Editing a minibinder against a rhodanese domain-containing protein

The target, a rhodanese domain-containing protein from Pseudomonadota, possibly just one domain of it: MNRITSCELMEWQTAGRSFTLLDVRREAVRAADAAVIADAHWLDPESVLRWKDSVPRDRPVVLYCAHGHEISQGIAATLEAMGLDARYLVDGFSGWRDAGRPTQGL

The starting minibinder, 86 residues long: DEEDEEEEREFRREFREFMRGLIEILEEYPDYREAREAVDEFLSDFVRERGFPRDQYEPIVRQARAMLRIIFAAEGGRLDDEDFDD

In silico complex, binder last:
């Protein structure tokens, strides 16, 4: 699976690159964190089979969950198997926040 | 090195093929117990037929089980990201 670091993702945002950013934290975890990465669209990881075919195929997809382990990696693998350029955020939302990167309120 | 890069590309191609088959099974079996049984059989057959190096088996097994846990969280209780994310 392709991965992306928080430093690289910040660079993509600053450069204005075209990509899709998906927040795939479980709903309760996202609510408890009460913060998101800018421009992220939340999609329920439990419903991946329902939304996977709606993800734009003409640009990279970056996915993040809380820590960058099984959820975002599994969904990235699913989208990659469909032919998308899918990447998961190393260390997830927690790593982004711990690096002092900007977040937005829900 | 070039040999490691070629091995990684081959493994990623095989893993992508595995994920395609896994997704088909998960779409076919909306019941957790039936899906789990079908996934376990598919995984066993895939590993046996492909002869993956032993150090590559664990990531495939882990991903198969993770997808079951992601999709069927309600049947076995809710999955916590913290329980997944070591």
């Amino acid at each position: 699976m392709n991965r992306i670091t928080s430093c690289e993702l910040m660079e993509w945002q600053t450069a204005g690159r075209s990509f899709t950013l998906l927040d795939v934290r479980r709903e309760a975890v996202r609510a408890a964190d009460a913060a998101v990465i800018a421009d992220a669209h939340w999609l329920d990881p439990e419903s991946v089979l329902r939304w996977k075919d709606s993800v734009p195929r003409d640009r990279p997809v970056v996915l993040y969950c809380a820590h960058g382990h099984e959820i975002s990696q599994g969904i990235a693998a699913t989208l990659e198997a469909m032919g998308l350029d899918a990447r998961y955020l190393v260390d997830g939302f927690s790593g982004w926040r711990d690096a002092g990167r900007p977040t937005q309120g829900l | 090195d070039e040999e490691d890069e070629e091995e990684e590309r081959e493994f990623r191609r095989e893993f992508r093929e595995f994920m395609r088959g896994l997704i088909e099974i998960l779409e076919e079996y909306p019941d957790y117990r039936e899906a789990r049984e079908a996934v376990d059989e598919f995984l066993s057959d895939f590993v046996r037929e492909r002869g993956f190096p032993r150090d590559q088996y664990e990531p495939i097994v882990r991903q198969a089980r993770a997808m079951l846990r992601i999709i069927f969280a309600a049947e076995g209780g809710r999955l916590d990201d913290e329980d997944f994310d070591d």

The target site combines nonpolar residues (P45, V48, L49, I71, A77, A81) with charged ones (R26, E46, K52, E70, E80) and a loop running from C65 to H69. The binder meets it with helices 1 and 3 and the tail that follows.

All structures and binding effects described here are computed, and none is measured. Each step edits the parent sequence, meaning the best binder so far. Residues belong to the binder unless marked as the target's.

Step 1. What does E27M+D80R+D81N do? Prediction: binding stays about the same. In helix 1, M27 still touches target L49 but gives up the salt bridge to target K52. In the tail, N81 replaces a salt bridge to target R26 with a hydrogen bond, and position 80 remains unengaged. Neither bridge seems essential here. The parent sequence stays.

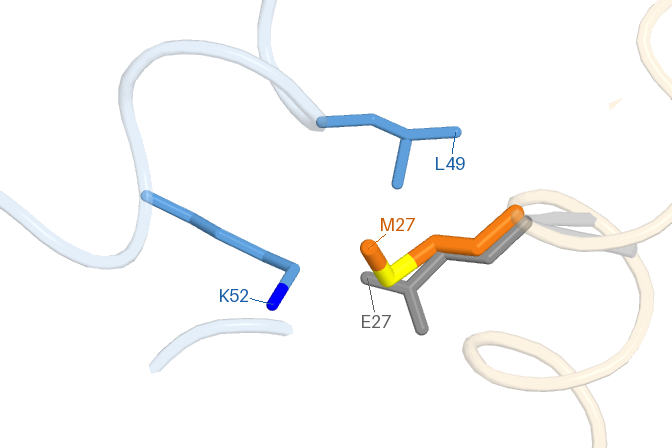
E27M beside target L49 and K52, with the old side chain gray, the new one orange and target residues blue. In every panel, a dashed line is a polar contact in that particular model; only those that persist from model to model count as bonds in the text.

Step 2. How does L26V+Q63T+E82K fare? Prediction: it diminishes binding greatly and is dropped. V26 gains contact with target L49, T63 only grazes the target, as Q63 does, and position 82 has no lasting partner either way. These contacts do not explain the loss.

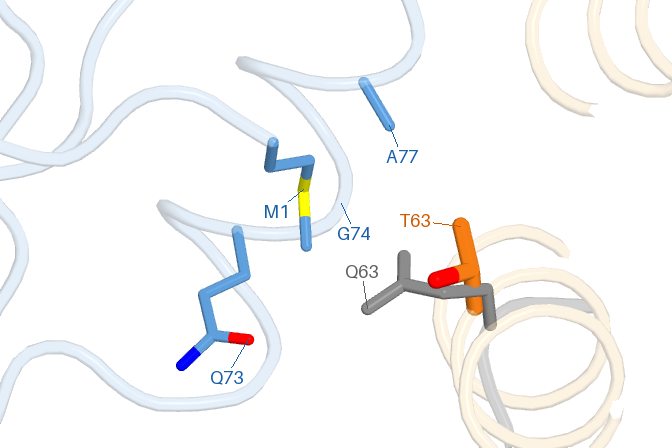
Q63T near target M1, Q73, G74 and A77.

Step 3. What about L26A+E27D+R62Q? Prediction: binding is sharply diminished, so the edits are discarded. All three shorten side chains, two by target L49 and one by target E70. The variant cannot be placed reliably on the target, leaving the cause open.

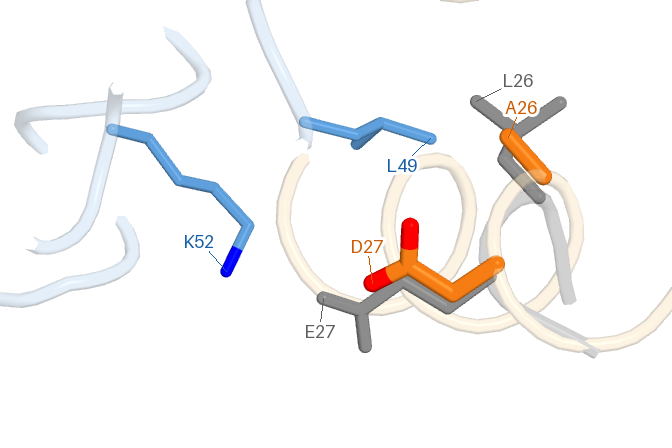
L26A+E27D overlaid on the parent's pose, near target L49 and K52.

Step 4. What follows from A73P+D86V? Prediction: the pair boosts binding and is carried forward. P73 keeps alanine's contact with target E46, while R69 gains a backbone hydrogen bond to target R26. V86 loses a backbone hydrogen bond to target H69 but removes a negative charge near target E70. A stiffer loop or less repulsion could account for the gain, though neither edit is tested alone.

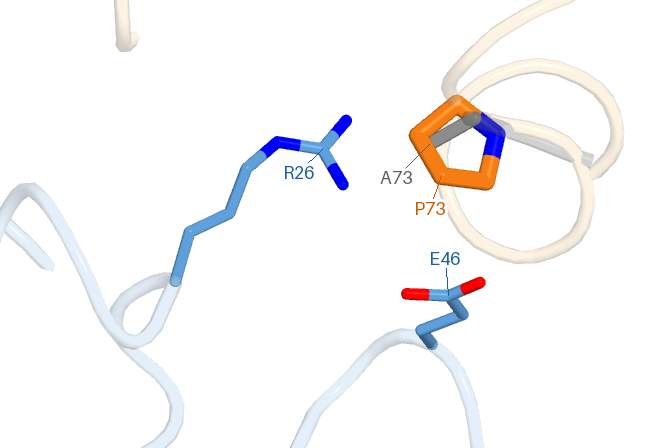
A73P with target R26 and E46.

Step 5. How does F15V+I23R+M67L affect binding? Prediction: it diminishes binding severely and is not kept. In the parent sequence, these positions lie against target A77, T78 and G74, respectively. Arginine's charge may suit this largely nonpolar contact poorly, but there is no dependable structure to check.

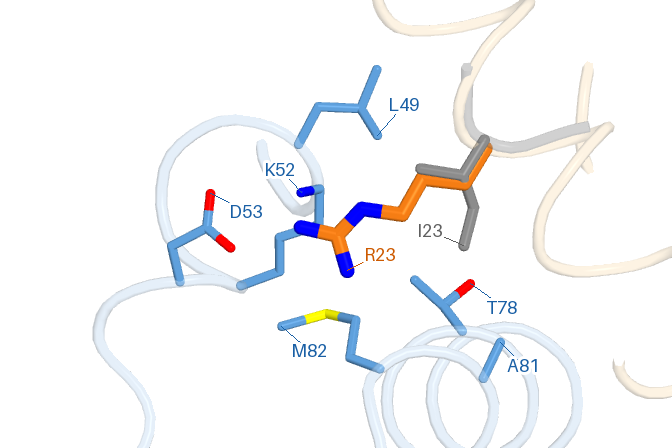
I23R overlaid on the parent's pose, near target L49, K52 and T78.

Step 6. What does E27S+P73I+D81E do? Prediction: binding falls steeply, and the parent sequence stands. In that parent, D81 now nestles against the target loop, hydrogen bonding to the backbone of its A66 and H67. Glutamate may be too long for this spot, although the variant's placement is uncertain and the other edits may contribute.

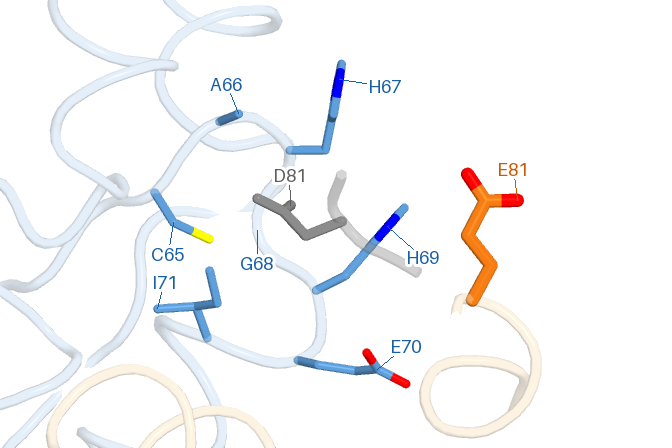
D81E overlaid on the parent's pose, beside target C65 through I71.

Step 7. Where does R16K+P59H+R62Y lead? Prediction: it boosts binding and becomes the parent sequence. K16 adds a salt bridge to the existing contact with target E80. In helix 3, Y62 rests against target E70, where R62 has no stable contact, while position 59 stays unengaged. The charge pair and the aromatic packing are both plausible contributors.

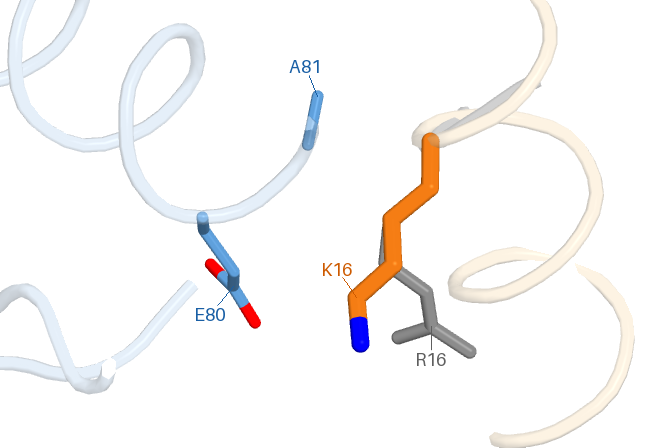
R16K with target E80 and A81.

Step 8. What comes of E27K+L79H? Prediction: binding is essentially unchanged, and neither edit is adopted. K27 still touches target L49 but faces a like charge in target K52. H79 loses leucine's packing against target E70 and I71, and K16 loses its salt bridge. The design appears to tolerate these losses.

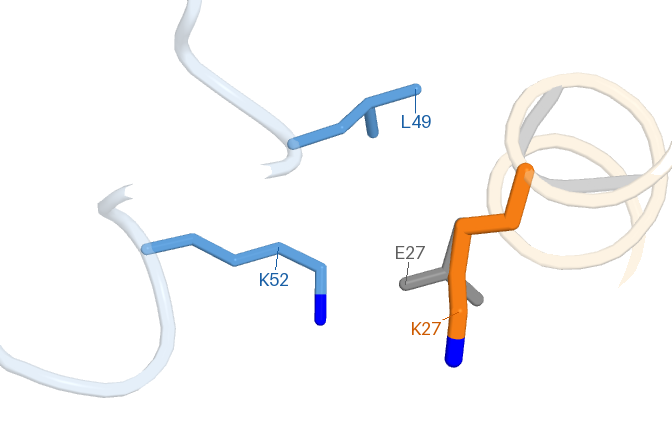
E27K with target L49 and K52.

Step 9. How does I23Y+Y62H+I70V fare? Prediction: binding is greatly diminished, and the set is dropped. Y23 reaches target V48 as well as isoleucine's partners, target L49, K52 and T78. H62 adds a hydrogen bond to target E70, and V70 still meets target P45 and I71. The binder shifts, however, and R69 loses its links to target R26 and E70. The bulky tyrosine may be pushing it out of position.

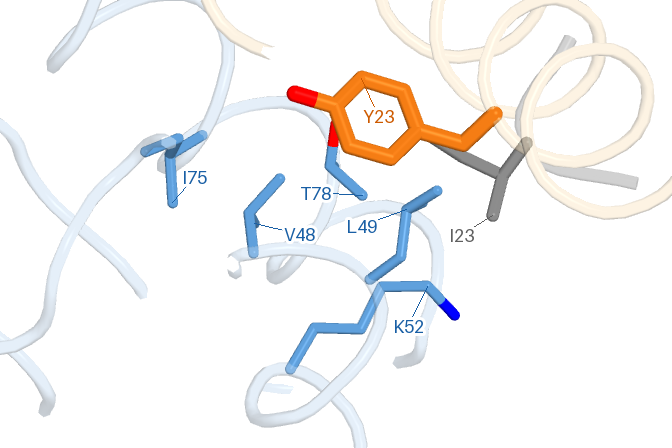
I23Y among target V48, L49, K52, I75 and T78.

Step 10. What about F15V+I23R+D81H? Prediction: it diminishes binding drastically and is discarded. No trustworthy pose emerges. F15V+I23R also appears in step 5, which casts suspicion on that pair, though histidine may also fit the target loop less well than aspartate.

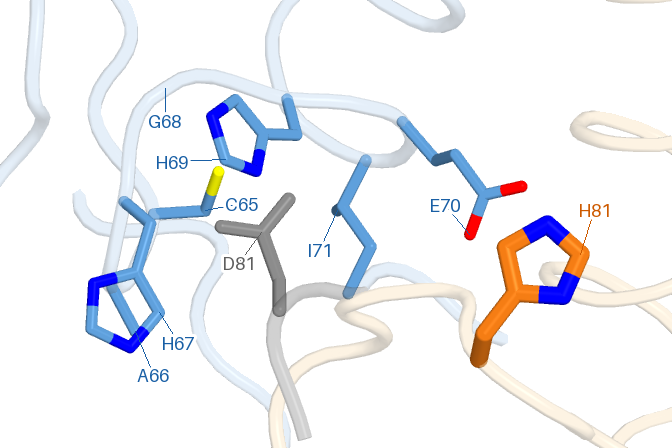
D81H overlaid on the parent's pose, beside target C65 through I71.

Step 11. What is the effect of K16Y+E27I+A66Q? Prediction: it diminishes binding, so the parent sequence stays. Y16 trades the salt bridge to target E80 for a hydrogen bond, and I27 retains only the contact with target L49. Q66 still touches target E70, but Y62, R69 and L79 lose interactions with that residue, suggesting that glutamine crowds a space where alanine fits.

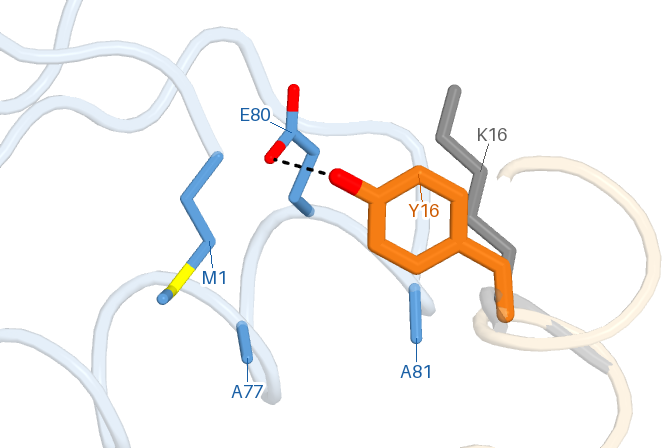
K16Y near target M1, A77, E80 and A81.

Step 12. What happens with I23T+I70M+P73Q? Prediction: binding drops sharply, and the edits are left behind. The smaller, polar T23 loses target L49 and T78. M70 extends to target V48 and I75, and Q73 adds a hydrogen bond to target E46. The binder shifts, and L79 and D80 lose interactions with target E70. The new contacts apparently cannot make up for the disturbed fit.

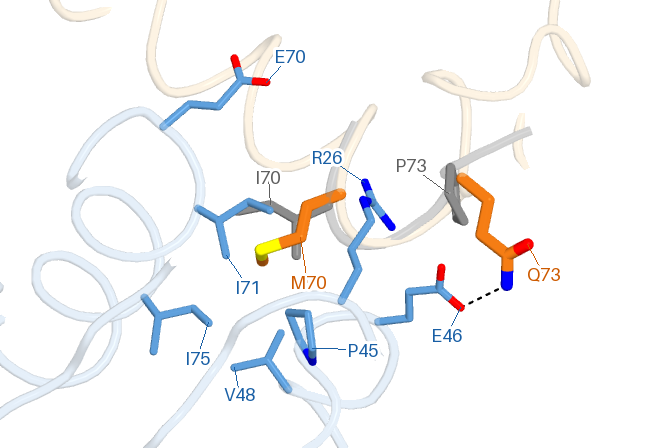
I70M+P73Q near target P45, E46, V48, I71 and I75.

Step 13. How does M19I+I23L+P73K affect binding? Prediction: it strongly diminishes binding and is dropped. Position 19 moves from target A77 to target A81, and L23 keeps only target T78. K73 gains a salt bridge to target E46. Poorer packing along helix 1 may outweigh that bridge.

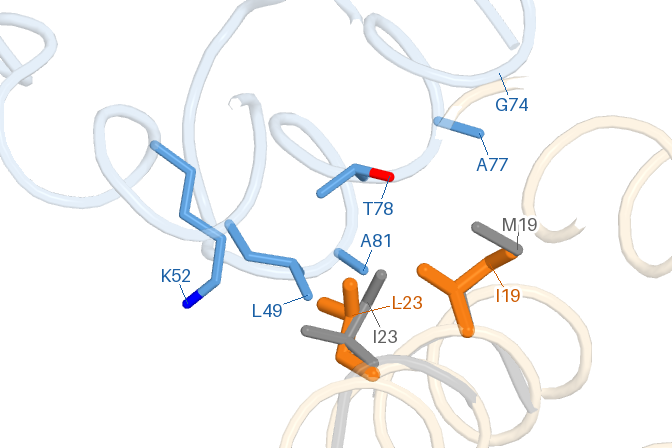
M19I+I23L near target L49, K52, A77, T78 and A81.

Step 14. What does K16H+M67Y+D80L do? Prediction: binding is heavily diminished, and the parent sequence remains. H16 loses the salt bridge to target E80, and L80 the backbone hydrogen bond to target E70. Y67 reaches beyond target G74 to target V48 and T78, while binder I71 loses its own contact with that valine. Step 8 tolerates losing both the bridge and the backbone bond, so crowding by tyrosine is a reasonable suspect.

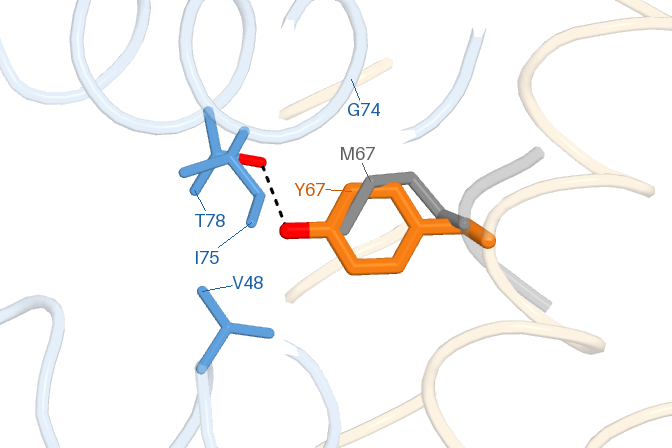
M67Y among target V48, G74, I75 and T78.

Step 15. What follows from I71V+P73G+E82D? Prediction: binding holds about level, and nothing is carried forward. V71 keeps target L49 but loses target V48, and G73 only brushes target E46. D82 exchanges a salt bridge to target R26 for a hydrogen bond to the backbone of target A66. Since flexible glycine is tolerated here, proline's stiffness seems dispensable.

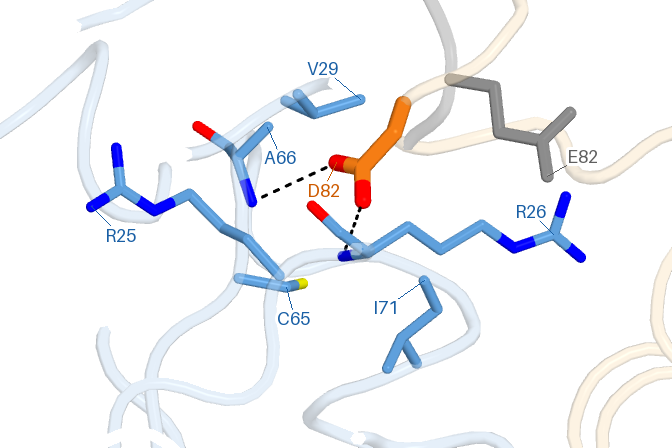
E82D near target R26, V29, C65 and A66.

Step 16. What about L43F+I71V+L79E? Prediction: there is little change in binding, so the parent sequence stays. Position 43, in helix 2, remains off the interface. V71 again loses target V48, and E79 lets go of target E70 and I71. As in step 8, leucine's packing at 79 looks optional.

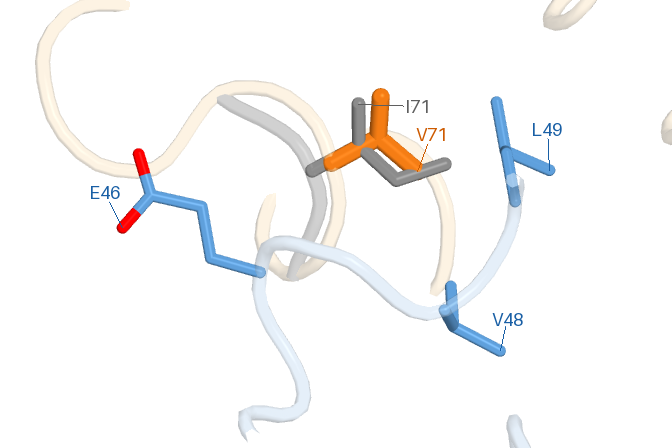
Binder I71V with target E46, V48 and L49.

Step 17. How does Y62R+D80P fare? Prediction: binding is much the same, and the pair is not adopted. R62 only skims target E70, P80 loses the backbone hydrogen bond to it, and K16's salt bridge disappears. Both contacts gained in step 7 thus fade without evident cost, so they may not fully explain that gain.

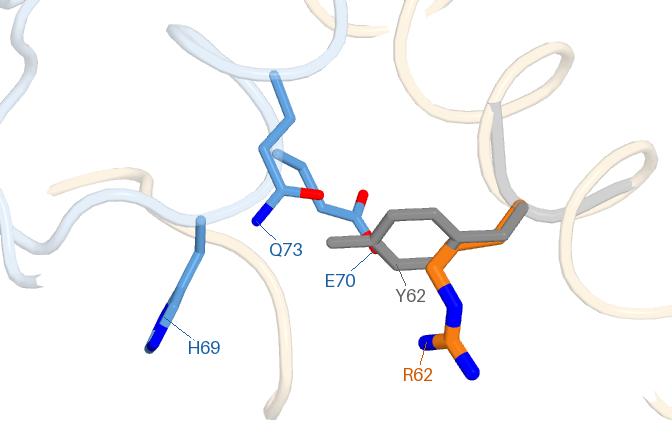
Y62R near target H69, E70 and Q73.

The best design carries R16K+P59H+R62Y+A73P+D86V, from steps 4 and 7. Together these edits are predicted to boost binding greatly over the start, with a confidently modelled interface.

Its sequence: DEEDEEEEREFRREFKEFMRGLIEILEEYPDYREAREAVDEFLSDFVRERGFPRDQYEHIVYQARAMLRIIFPAEGGRLDDEDFDV

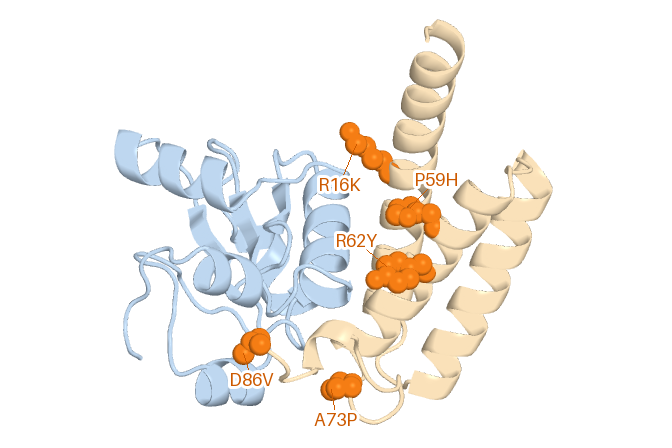
The final complex, with the target pale blue, the binder pale orange and side chains that differ from the start as orange spheres.

What does this target want from a binder? The predictions favor a closely fitted nonpolar core. Helix 1 sets F15 and M19 against target A77, and I23 against target L49, K52 and T78. Helix 3 supplies a small A66 by target E70, a flexible M67 over target G74, and I70 against target P45 and I71. Either isoleucine or valine serves at binder position 71, beside target L49.

Around that core, the favored design has lysine at 16 facing target E80, R20 bonding to the backbone of target A81, R69 pairing with target E70, and no acidic side chain at 86. A short, polar D81 hydrogen bonds to the target loop's backbone. Positions 27, 62, 73, 79, 80 and 82 each accept some substitutions.

The predictions argue most consistently against replacing I23, as every variant that does so fares far worse. They also suggest avoiding extra bulk at 66, 67 and 81 and shorter side chains at 15 and 26, although all of these warnings come from combined edits. Preserving the fit of the core appears to matter more than adding a hydrogen bond or salt bridge.